Target, probable glycine cleavage system H protein from Natronomonas pharaonis: MSFDVPADRRYLESHEWAQPDDDVVRVGITDFAQDELGDIVFVELPSVGDRIEHEAEFGVIESIKAVSDLYAPVSGEVVAVNDDLEDAPELVNDDPFGDGWLLEVEADGDDYESLLTADEYEAQIA

Starting antibody Fv (its residues marked HC for heavy chain or LC for light, with every chain numbered sequentially): VH: QVQLVQSGAEVKKPGASVKVSCKASGYISTHAYVNWVRQAPGQGLEWMGEINTHKGTTYYDEKFQGRVTMTRDTSISTAYMELSRLRSDDTAVYYCARKDPNILSNEIYWGQGTTVTVSS VL: DIQMTQSPSFLSASVGDRVTITCRASQSIKISLAWYQQKPEKAPKRLIYKAYWLDSGVPSRFSGSGSGTEFTLTISSLQPEDFATYYCQQDSRGSSTFGQGTKLEIK

The two are predicted to dock like this:
Amino acid sequence: MSFDVPADRRYLESHEWAQPDDDVVRVGITDFAQDELGDIVFVELPSVGDRIEHEAEFGVIESIKAVSDLYAPVSGEVVAVNDDLEDAPELVNDDPFGDGWLLEVEADGDDYESLLTADEYEAQIA
Amino acid sequence: QVQLVQSGAEVKKPGASVKVSCKASGYISTHAYVNWVRQAPGQGLEWMGEINTHKGTTYYDEKFQGRVTMTRDTSISTAYMELSRLRSDDTAVYYCARKDPNILSNEIYWGQGTTVTVSS
Amino acid sequence: DIQMTQSPSFLSASVGDRVTITCRASQSIKISLAWYQQKPEKAPKRLIYKAYWLDSGVPSRFSGSGSGTEFTLTISSLQPEDFATYYCQQDSRGSSTFGQGTKLEIK
């Protein structure tokens, strides 16, 4: 069975994705990562107005079997967080590239261009 | 698995510099965070700083700012910590510790330690 | 800078005892706290990360609790190999601070 790896976004080696959408970059975790983590029970996110830094931790994700740091694919100011994850963290499992998004960032700099393409990421998880 | 091997013991005079290496082997990510921690004889653990081996970005504890330089050579999977203007109270064991950023793993690996003695 | 304060600094106990070591942060670190064990002339060994998650291979007699500014390491029934020095560590975002340590000795 293969995992979805959309081509409209780019990826960190640590399994986060970044999707540009107009003036912001949306961030989440991959289908492969949610499958390996299992049922997500909690996500700790920064607040709107906080800054995150490329390849540094920005939050915490907890499943029934593991807890891990989340790493930022791009640097910038957080402009939105997915408030639905407080009551429905399983959205990360059910729709990791859509409704399971984590936060949106007003990105500064060129970090997006350094991220893995979908083909490069797919090769990593093969 | 991943193993970290540090360079050998050093004896230095006050005012000199020391550069300790930390070489990783085994399965290795291209991205890592290498932390440097020291421990003076009979004392506790003291964090010195961190380097992102991919970007080369460094963060130093305030105590060591201006005296410590952390670098890496990704081609040989080796991180370095250089401490300058050594004083006798820099006598310690220096450790490297490595985390590979990966939401599927929380492993941390420690080097064996490098003894640095600063004496006149 | 975040300061980490452990108590007690020394603890004398017997095999089979339950011991508790506490760690206080000068400001909230949420759950970004690790517990380390160190034996003489050895590198530190992490026991617990994210305040309460056991590292692989760590015996279940070790447990962690707490969040925010107050944290506890508990050893439910001391074994001979548990006599060591214990450190808490705040370990977030390119910054870290160790507590001063708690030396656990045989009574």

All structures and outcomes here are computed predictions, and none has been confirmed by experiment.

## Step 1: HC 102 and 104

Q: In CDR-H3, HC Asn102 grazes the target, while HC Leu104 nestles against target His15, Phe32, Ala33, Glu36 and Leu37. What do HC Asn102Gln and Leu104His do?

A: They are predicted to diminish binding sharply, leaving no reliable model of the complex. A polar histidine probably suits this largely hydrophobic patch poorly, though neither mutation is tested alone. The starting design remains the reference.

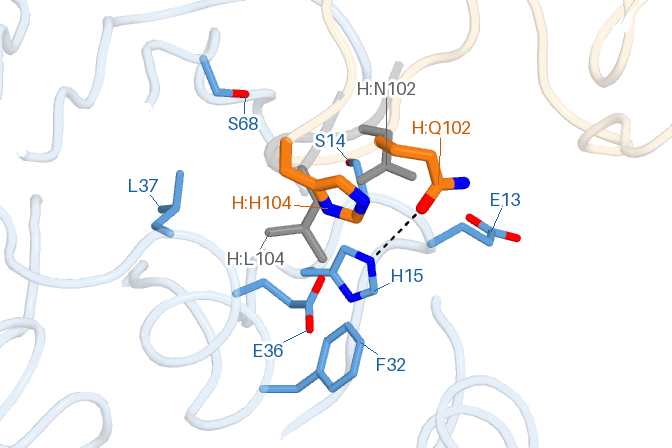
HC Leu104His and Asn102Gln near target His15, Phe32 and Leu37, with old side chains gray, new ones orange and target residues blue. In every panel, a dashed line is a polar contact in that particular model; the text goes by what most predictions agree on, which may be fewer bonds.

## Step 2: HC 103, LC 50 and 53

Q: HC Ile103 touches target His15, Ile29, Ala33 and Leu70; LC Lys50 pairs with target Asp69; LC Trp53 covers target Glu62 and Lys65 through Val67. What follows from HC Ile103Thr with LC Lys50Phe and Trp53Ile?

A: The predicted effect is strongly negative. No trustworthy pose emerges, plausibly because two nonpolar contacts shrink as a salt bridge disappears.

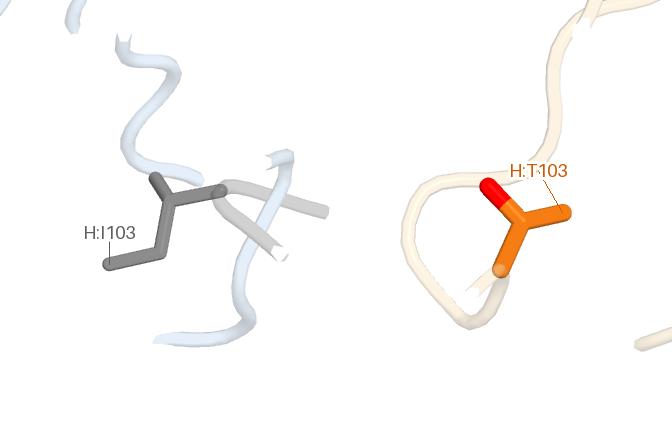
HC Ile103Thr, with the old binder overlaid on the new pose and no target residue near enough to draw.

## Step 3: HC 52, LC 30 and 92

Q: HC Asn52 hydrogen-bonds to target Glu55, LC Lys30 pairs with target Glu44, and LC Ser92 has no steady partner. How do HC Asn52Lys, LC Lys30Asn and LC Ser92Lys fare?

A: They are predicted to boost binding, and this variant becomes the reference. HC Lys52 rests on target Ala56, LC Asn30 hydrogen-bonds to Glu44, and LC Lys92 brushes it. These contacts do not clearly explain the gain.

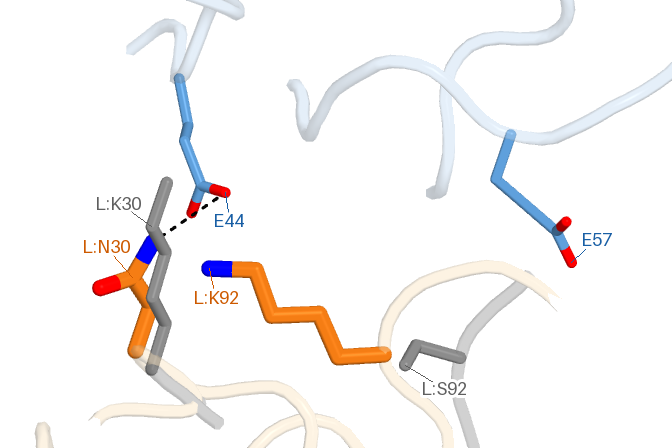
LC Lys30Asn and Ser92Lys with target Glu44 and Glu57.

## Step 4: HC 33, 55 and 102

Q: HC Tyr33 touches target Tyr71 and the Glu55 backbone, HC Lys55 pairs with target Asp111, and HC Asn102 makes only glancing contacts. What about HC Tyr33Lys, Lys55Leu and Asn102Asp?

A: They are predicted to be tolerated, and the reference stays. HC Lys33 pairs with target Glu57 and HC Asp102 makes a backbone hydrogen bond to target Ser68, perhaps offsetting the lost Asp111 bridge.

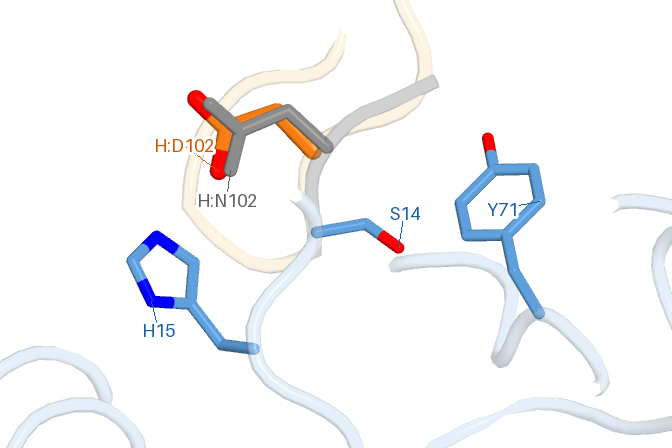
HC Asn102Asp with target Ser14, His15 and Tyr71.

## Step 5: HC 54 and 105, LC 30

Q: HC His54 bonds to and leans on target Glu55, HC Ser105 skims target Ser68, and LC Asn30 bonds to target Glu44. What comes of HC His54Asn, HC Ser105Thr and LC Asn30His?

A: This is a poorer predicted binder. LC His30 adds contact with target Phe42, but Glu55 loses its packing against HC 54 and its bond to HC His31. The cause is unclear.

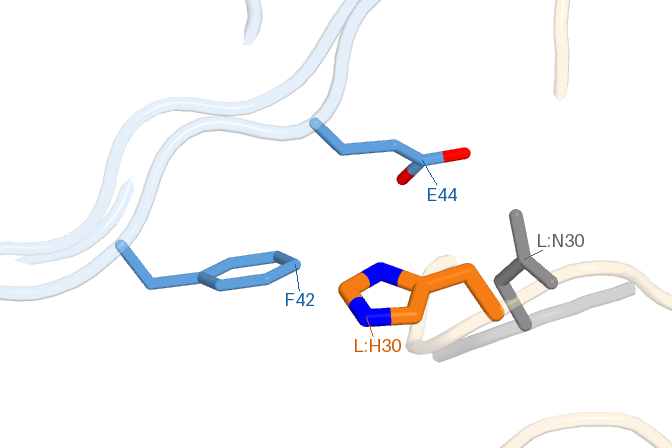
LC Asn30His with target Phe42 and Glu44.

## Step 6: HC 99 and 101, LC 93

Q: HC Lys99 engages target Asp69 and Tyr71, HC Pro101 lies against Tyr71, and LC Arg93 hardly reaches the target. What do HC Lys99Ile, HC Pro101Phe and LC Arg93Ile bring?

A: The predicted effect is negative. HC Phe101 spreads over target Leu12, Ser14, Glu55 and Tyr71, and LC Ile93 reaches target Glu57, but HC Ile99 holds nothing. Losing the lysine's polar contacts may outweigh the added packing.

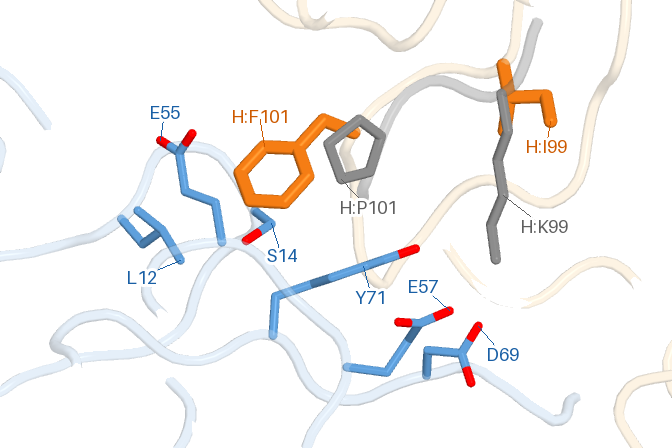
HC Pro101Phe and Lys99Ile with target Glu55, Asp69 and Tyr71.

## Step 7: HC 99, LC 50

Q: HC Lys99 and LC Lys50 both form salt bridges with target Asp69. What happens with HC Lys99Arg and LC Lys50Trp?

A: The pair is predicted to be severely damaging, and the binder cannot be placed with confidence. Bulkier side chains, one uncharged, may fit badly around Asp69.

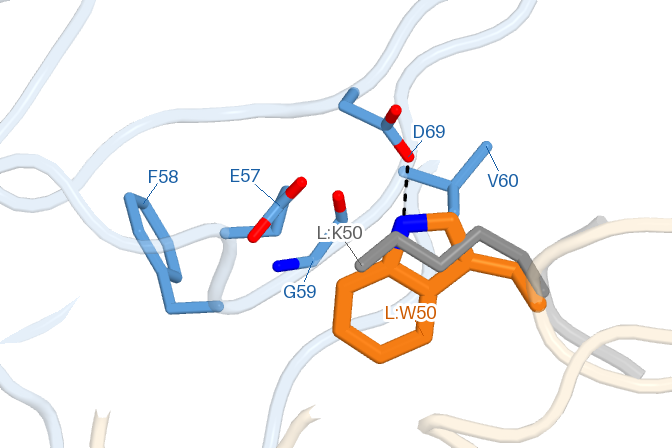
LC Lys50Trp near target Phe58, Val60 and Asp69, with the old binder overlaid on the new pose.

## Step 8: HC 31, 33 and 102

Q: In CDR-H1, HC His31 touches target Glu13 and Glu55, and HC Tyr33 touches Glu55 and Tyr71. What if HC His31Arg and Tyr33Lys join Asn102Asp at the loosely engaged HC 102?

A: Predicted binding is about the same. HC Arg31 forms salt bridges with Glu13 and Glu55, and HC Lys33 with target Glu57. Such surface pairs may barely repay the cost of shedding water.

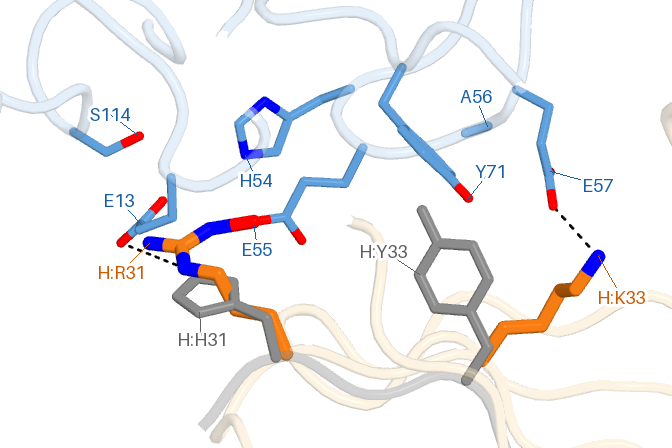
HC His31Arg and Tyr33Lys with target Glu13, Glu55 and Glu57.

## Step 9: HC 33 and 54

Q: HC Tyr33 and His54 both hydrogen-bond to target Glu55. How do HC Tyr33Phe and His54Asn compare?

A: The predicted effect is neutral. HC Phe33 lies against target Glu55 and Tyr71, and HC Asn54 keeps its hydrogen bond, suggesting that the tyrosine hydroxyl is dispensable.

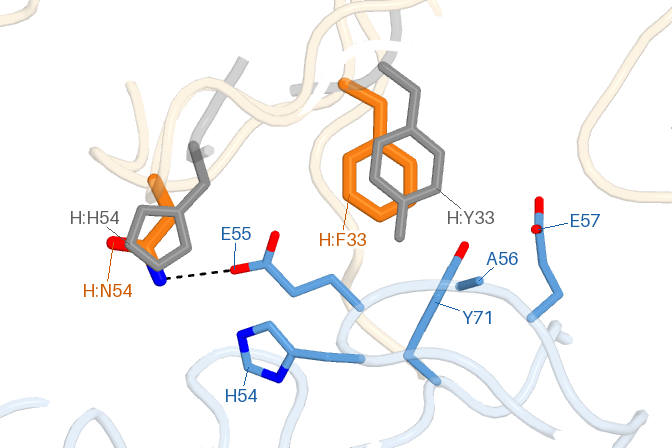
HC Tyr33Phe and His54Asn with target Glu55 and Tyr71.

## Step 10: HC 54, LC 52 and 53

Q: HC His54 bonds to target Glu55 and LC Tyr52 to target Glu62, while LC Trp53 spans target Glu62, Lys65, Ala66 and Val67. What results from HC His54Lys, LC Tyr52His and LC Trp53Val?

A: They are predicted to diminish binding. HC Lys54 pairs with target Glu13 and Glu55, but LC His52 loses the hydrogen bond and LC Val53 reaches only Val67. Reduced coverage by CDR-L2 is a likely cause.

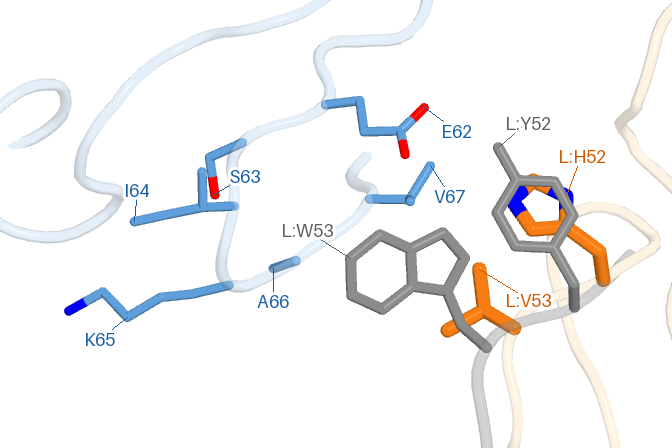
LC Trp53Val and Tyr52His with target Glu62 through Val67.

## Step 11: HC 101, LC 30 and 93

Q: HC Pro101 touches target Tyr71, LC Asn30 bonds to target Glu44, and LC Arg93 in CDR-L3 makes little contact. What do HC Pro101Ile, LC Asn30Lys and LC Arg93Val do?

A: The result is a far better predicted binder and the new reference. HC Ile101 contacts target Glu55 as well as Tyr71, and LC Lys30 restores the Glu44 salt bridge. LC Val93 fits against target Ala56 and Glu57, with a backbone hydrogen bond to the latter. Compact branched side chains seem to suit this surface, though no single mutation can be credited.

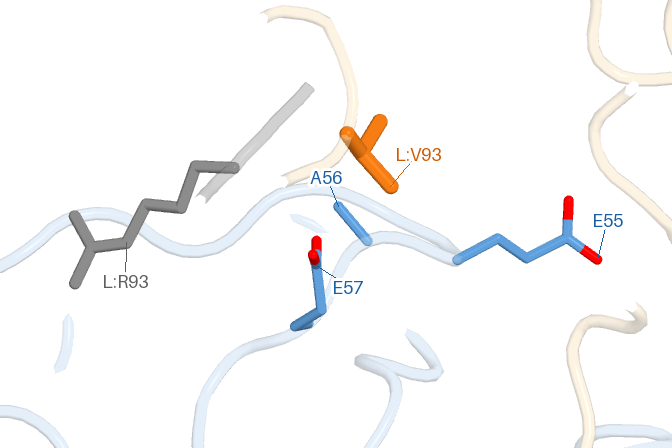
LC Arg93Val near target Glu55, Ala56 and Glu57, with the old binder overlaid on the new pose.

## Step 12: HC 52, 100 and 101

Q: HC Lys52 pairs with target Glu55, HC Asp100 grazes target Tyr71, and HC Ile101 touches both. What about HC Lys52Asn, Asp100Leu and Ile101Tyr?

A: They are predicted to be damaging. HC Asn52 and Tyr101 hydrogen-bond to Glu55, while HC Lys99 loses its bridge to target Asp69. The larger ring or the loss of aspartate may unsettle CDR-H3.

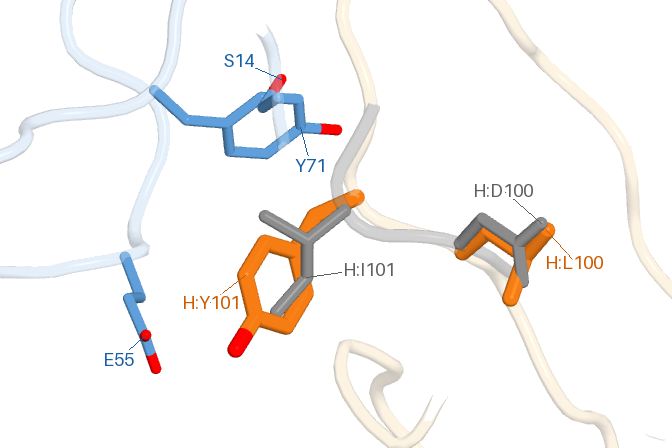
HC Ile101Tyr and Asp100Leu with target Ser14, Glu55 and Tyr71.

## Step 13: HC 52, LC 92

Q: HC Lys52 engages target His54 and Glu55, and LC Lys92 skims target Glu57. Does reverting them through HC Lys52Asn and LC Lys92Ser matter?

A: Predicted binding hardly moves. HC Asn52 and His54 both hydrogen-bond to Glu55, apparently standing in for the salt bridge. This points to the CDR-H3 mutations as the problem in step 12.

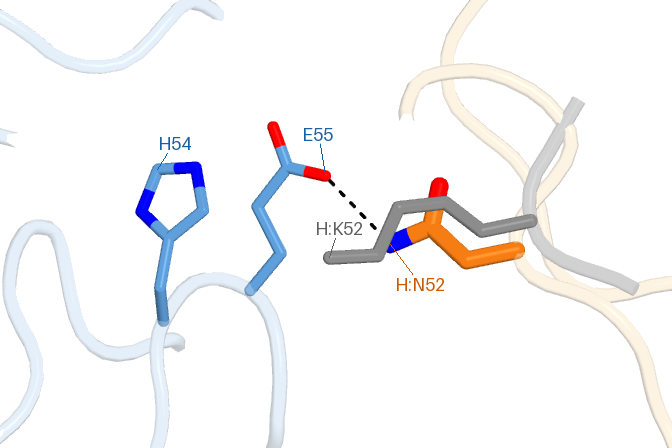
HC Lys52Asn with target His54 and Glu55.

## Step 14: HC 52, LC 52

Q: HC Lys52 pairs with target Glu55, while LC Tyr52 now only brushes target Glu62. What if HC Lys52Asn comes with LC Tyr52Arg?

A: The pair is predicted to be slightly advantageous, and both enter the reference. HC Asn52 bonds to Glu55, and LC Arg52 forms a salt bridge with Glu62. Given the neutral step 13, the arginine is the likelier contributor.

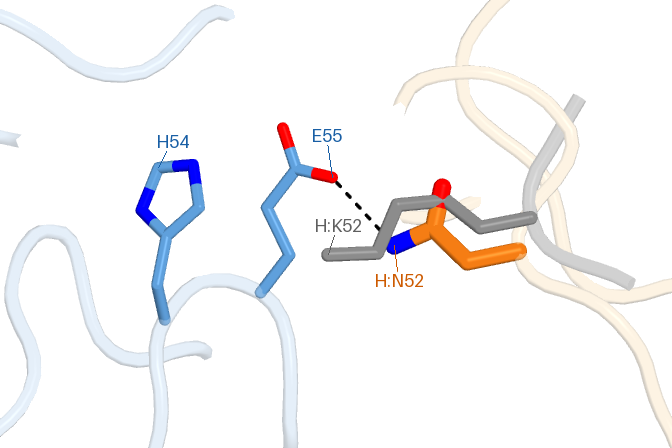
HC Lys52Asn beside target His54 and Glu55.

## Step 15: HC 31 and 55, LC 53

Q: HC His31 bonds to target Glu13, HC Lys55 pairs with target Asp111, and LC Trp53 covers the patch around target Val67. How do HC His31Ile, HC Lys55Leu and LC Trp53Met fare?

A: They are predicted to be tolerated, without gain. LC Met53 keeps only Val67, but HC Ile31 meets target Leu12, Glu13 and Glu55, and HC Leu55 meets target His54 and Glu55, which may compensate.

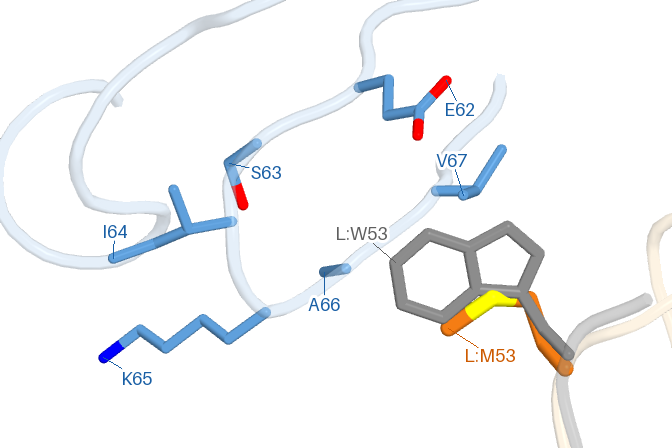
LC Trp53Met with target Glu62 through Val67.

## Step 16: HC 55, LC 31

Q: HC Lys55 contacts target His54 and Asp111, and LC Ile31 grazes target Val60 and Val67. What comes of HC Lys55Leu and LC Ile31Arg?

A: The predicted effect is negligible. LC Arg31 reaches target Phe42 and pairs with target Glu62 as the Asp111 bridge goes, possibly an even trade.

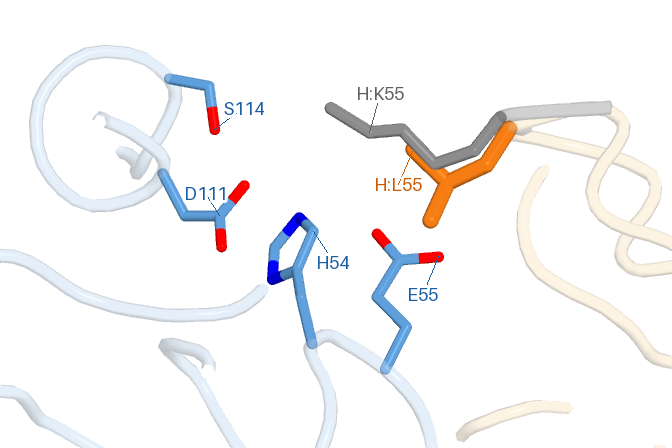
HC Lys55Leu with target His54, Glu55 and Asp111.

## Step 17: HC 102 and 107, LC 92

Q: HC Asn102 and LC Lys92 skim the target, and HC Glu107 has no steady contact. What do HC Asn102Asp, HC Glu107Gly and LC Lys92Ser change?

A: Predicted binding stays level, as seems reasonable for lightly engaged side chains. HC Asp102 gains a backbone hydrogen bond to target Ser14, while HC Lys99 loses its bridge to target Asp69.

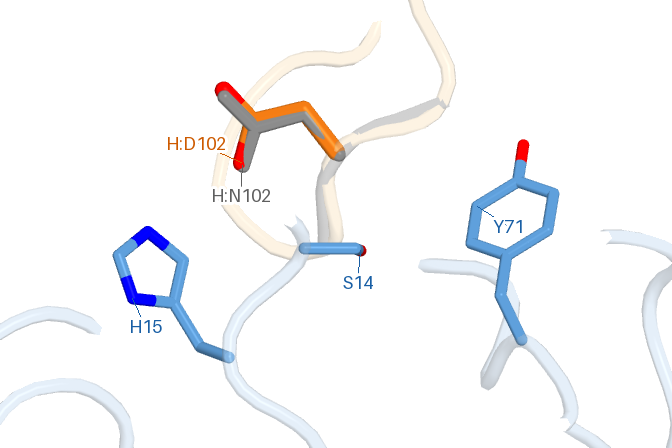
HC Asn102Asp beside target Ser14, His15 and Tyr71.

## Step 18: HC 29 and 103, LC 92

Q: HC Ile103 sits among target His15, Ile29, Leu37, Ile61 and Leu70, whereas HC Ser29 and LC Lys92 touch little or nothing. What follows from HC Ser29Leu, HC Ile103Leu and LC Lys92Ser?

A: This is a comparable predicted binder. HC Leu103 keeps the backbone bonds to target Ser14 and Ser68 and still meets His15, Ile29 and Leu37, so the pocket appears to accept either isomer.

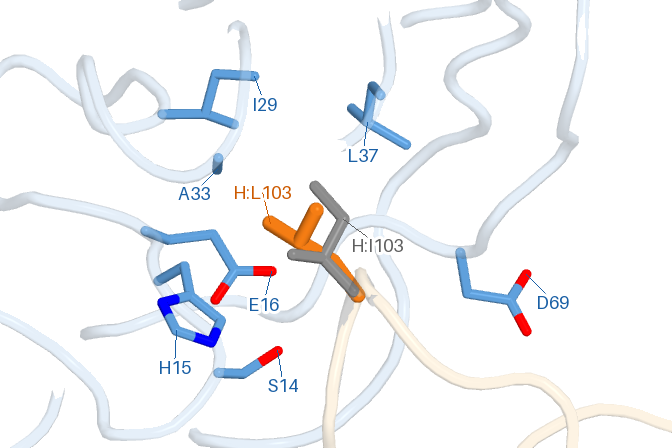
HC Ile103Leu with target His15, Ile29 and Leu37.

## Step 19: HC 101, LC 92 and 93

Q: HC Ile101 rests on target Glu55 and Tyr71, and LC Val93 on target Ala56 and Glu57, which LC Lys92 brushes. What happens with HC Ile101Gly, LC Lys92Ser and LC Val93Ser?

A: They are predicted to diminish binding greatly. HC Gly101 and LC Ser93 scarcely reach the target. Since LC Lys92Ser is tolerated elsewhere, lost packing at these two positions, perhaps with a floppier CDR-H3, is the likely cause.

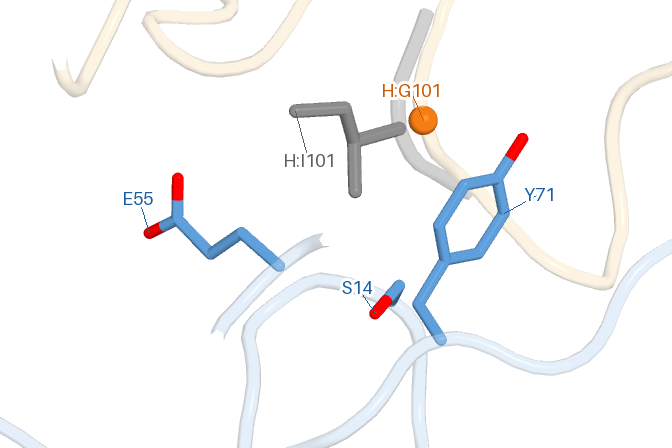
HC Ile101Gly with target Ser14, Glu55 and Tyr71.

## What the target wants

The best design comes from step 14 and is a far better predicted binder than the start. It differs by HC Pro101Ile and LC Tyr52Arg, Ser92Lys and Arg93Val.

Its sequence: VH: QVQLVQSGAEVKKPGASVKVSCKASGYISTHAYVNWVRQAPGQGLEWMGEINTHKGTTYYDEKFQGRVTMTRDTSISTAYMELSRLRSDDTAVYYCARKDINILSNEIYWGQGTTVTVSS VL: DIQMTQSPSFLSASVGDRVTITCRASQSIKISLAWYQQKPEKAPKRLIYKARWLDSGVPSRFSGSGSGTEFTLTISSLQPEDFATYYCQQDKVGSSTFGQGTKLEIK

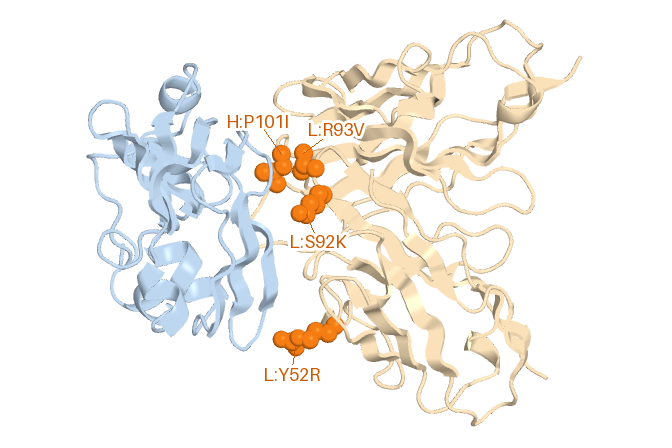
The final complex, with the target pale blue, the binder pale orange and side chains that differ from the start as orange spheres.

The predictions favor an aliphatic CDR-H3 tip, with isoleucine or leucine at HC 103 and leucine at HC 104, against target His15, Ile29, Phe32 and Leu37. They also favor compact branched residues, HC Ile101 and LC Val93, over target Glu55 through Glu57 and Tyr71. LC Trp53 covers the target Val67 patch, where methionine is tolerated in one combination.

Around this core, the favored design sets HC Lys99 and LC Lys50 by target Asp69, LC Arg52 by target Glu62, LC Lys30 by target Glu44, and hydrogen-bond donors at HC 52 and 54 by target Glu55. The HC Lys99 bridge itself can lapse without penalty, and extra positive charge in CDR-H1 brings no predicted gain.

Although the evidence comes from combined mutations, the predictions argue against polar residues at HC 103 and 104, glycine or aromatic rings at HC 101, serine at LC 93, short branched residues at LC 53, and replacing the lysines that face target Asp69.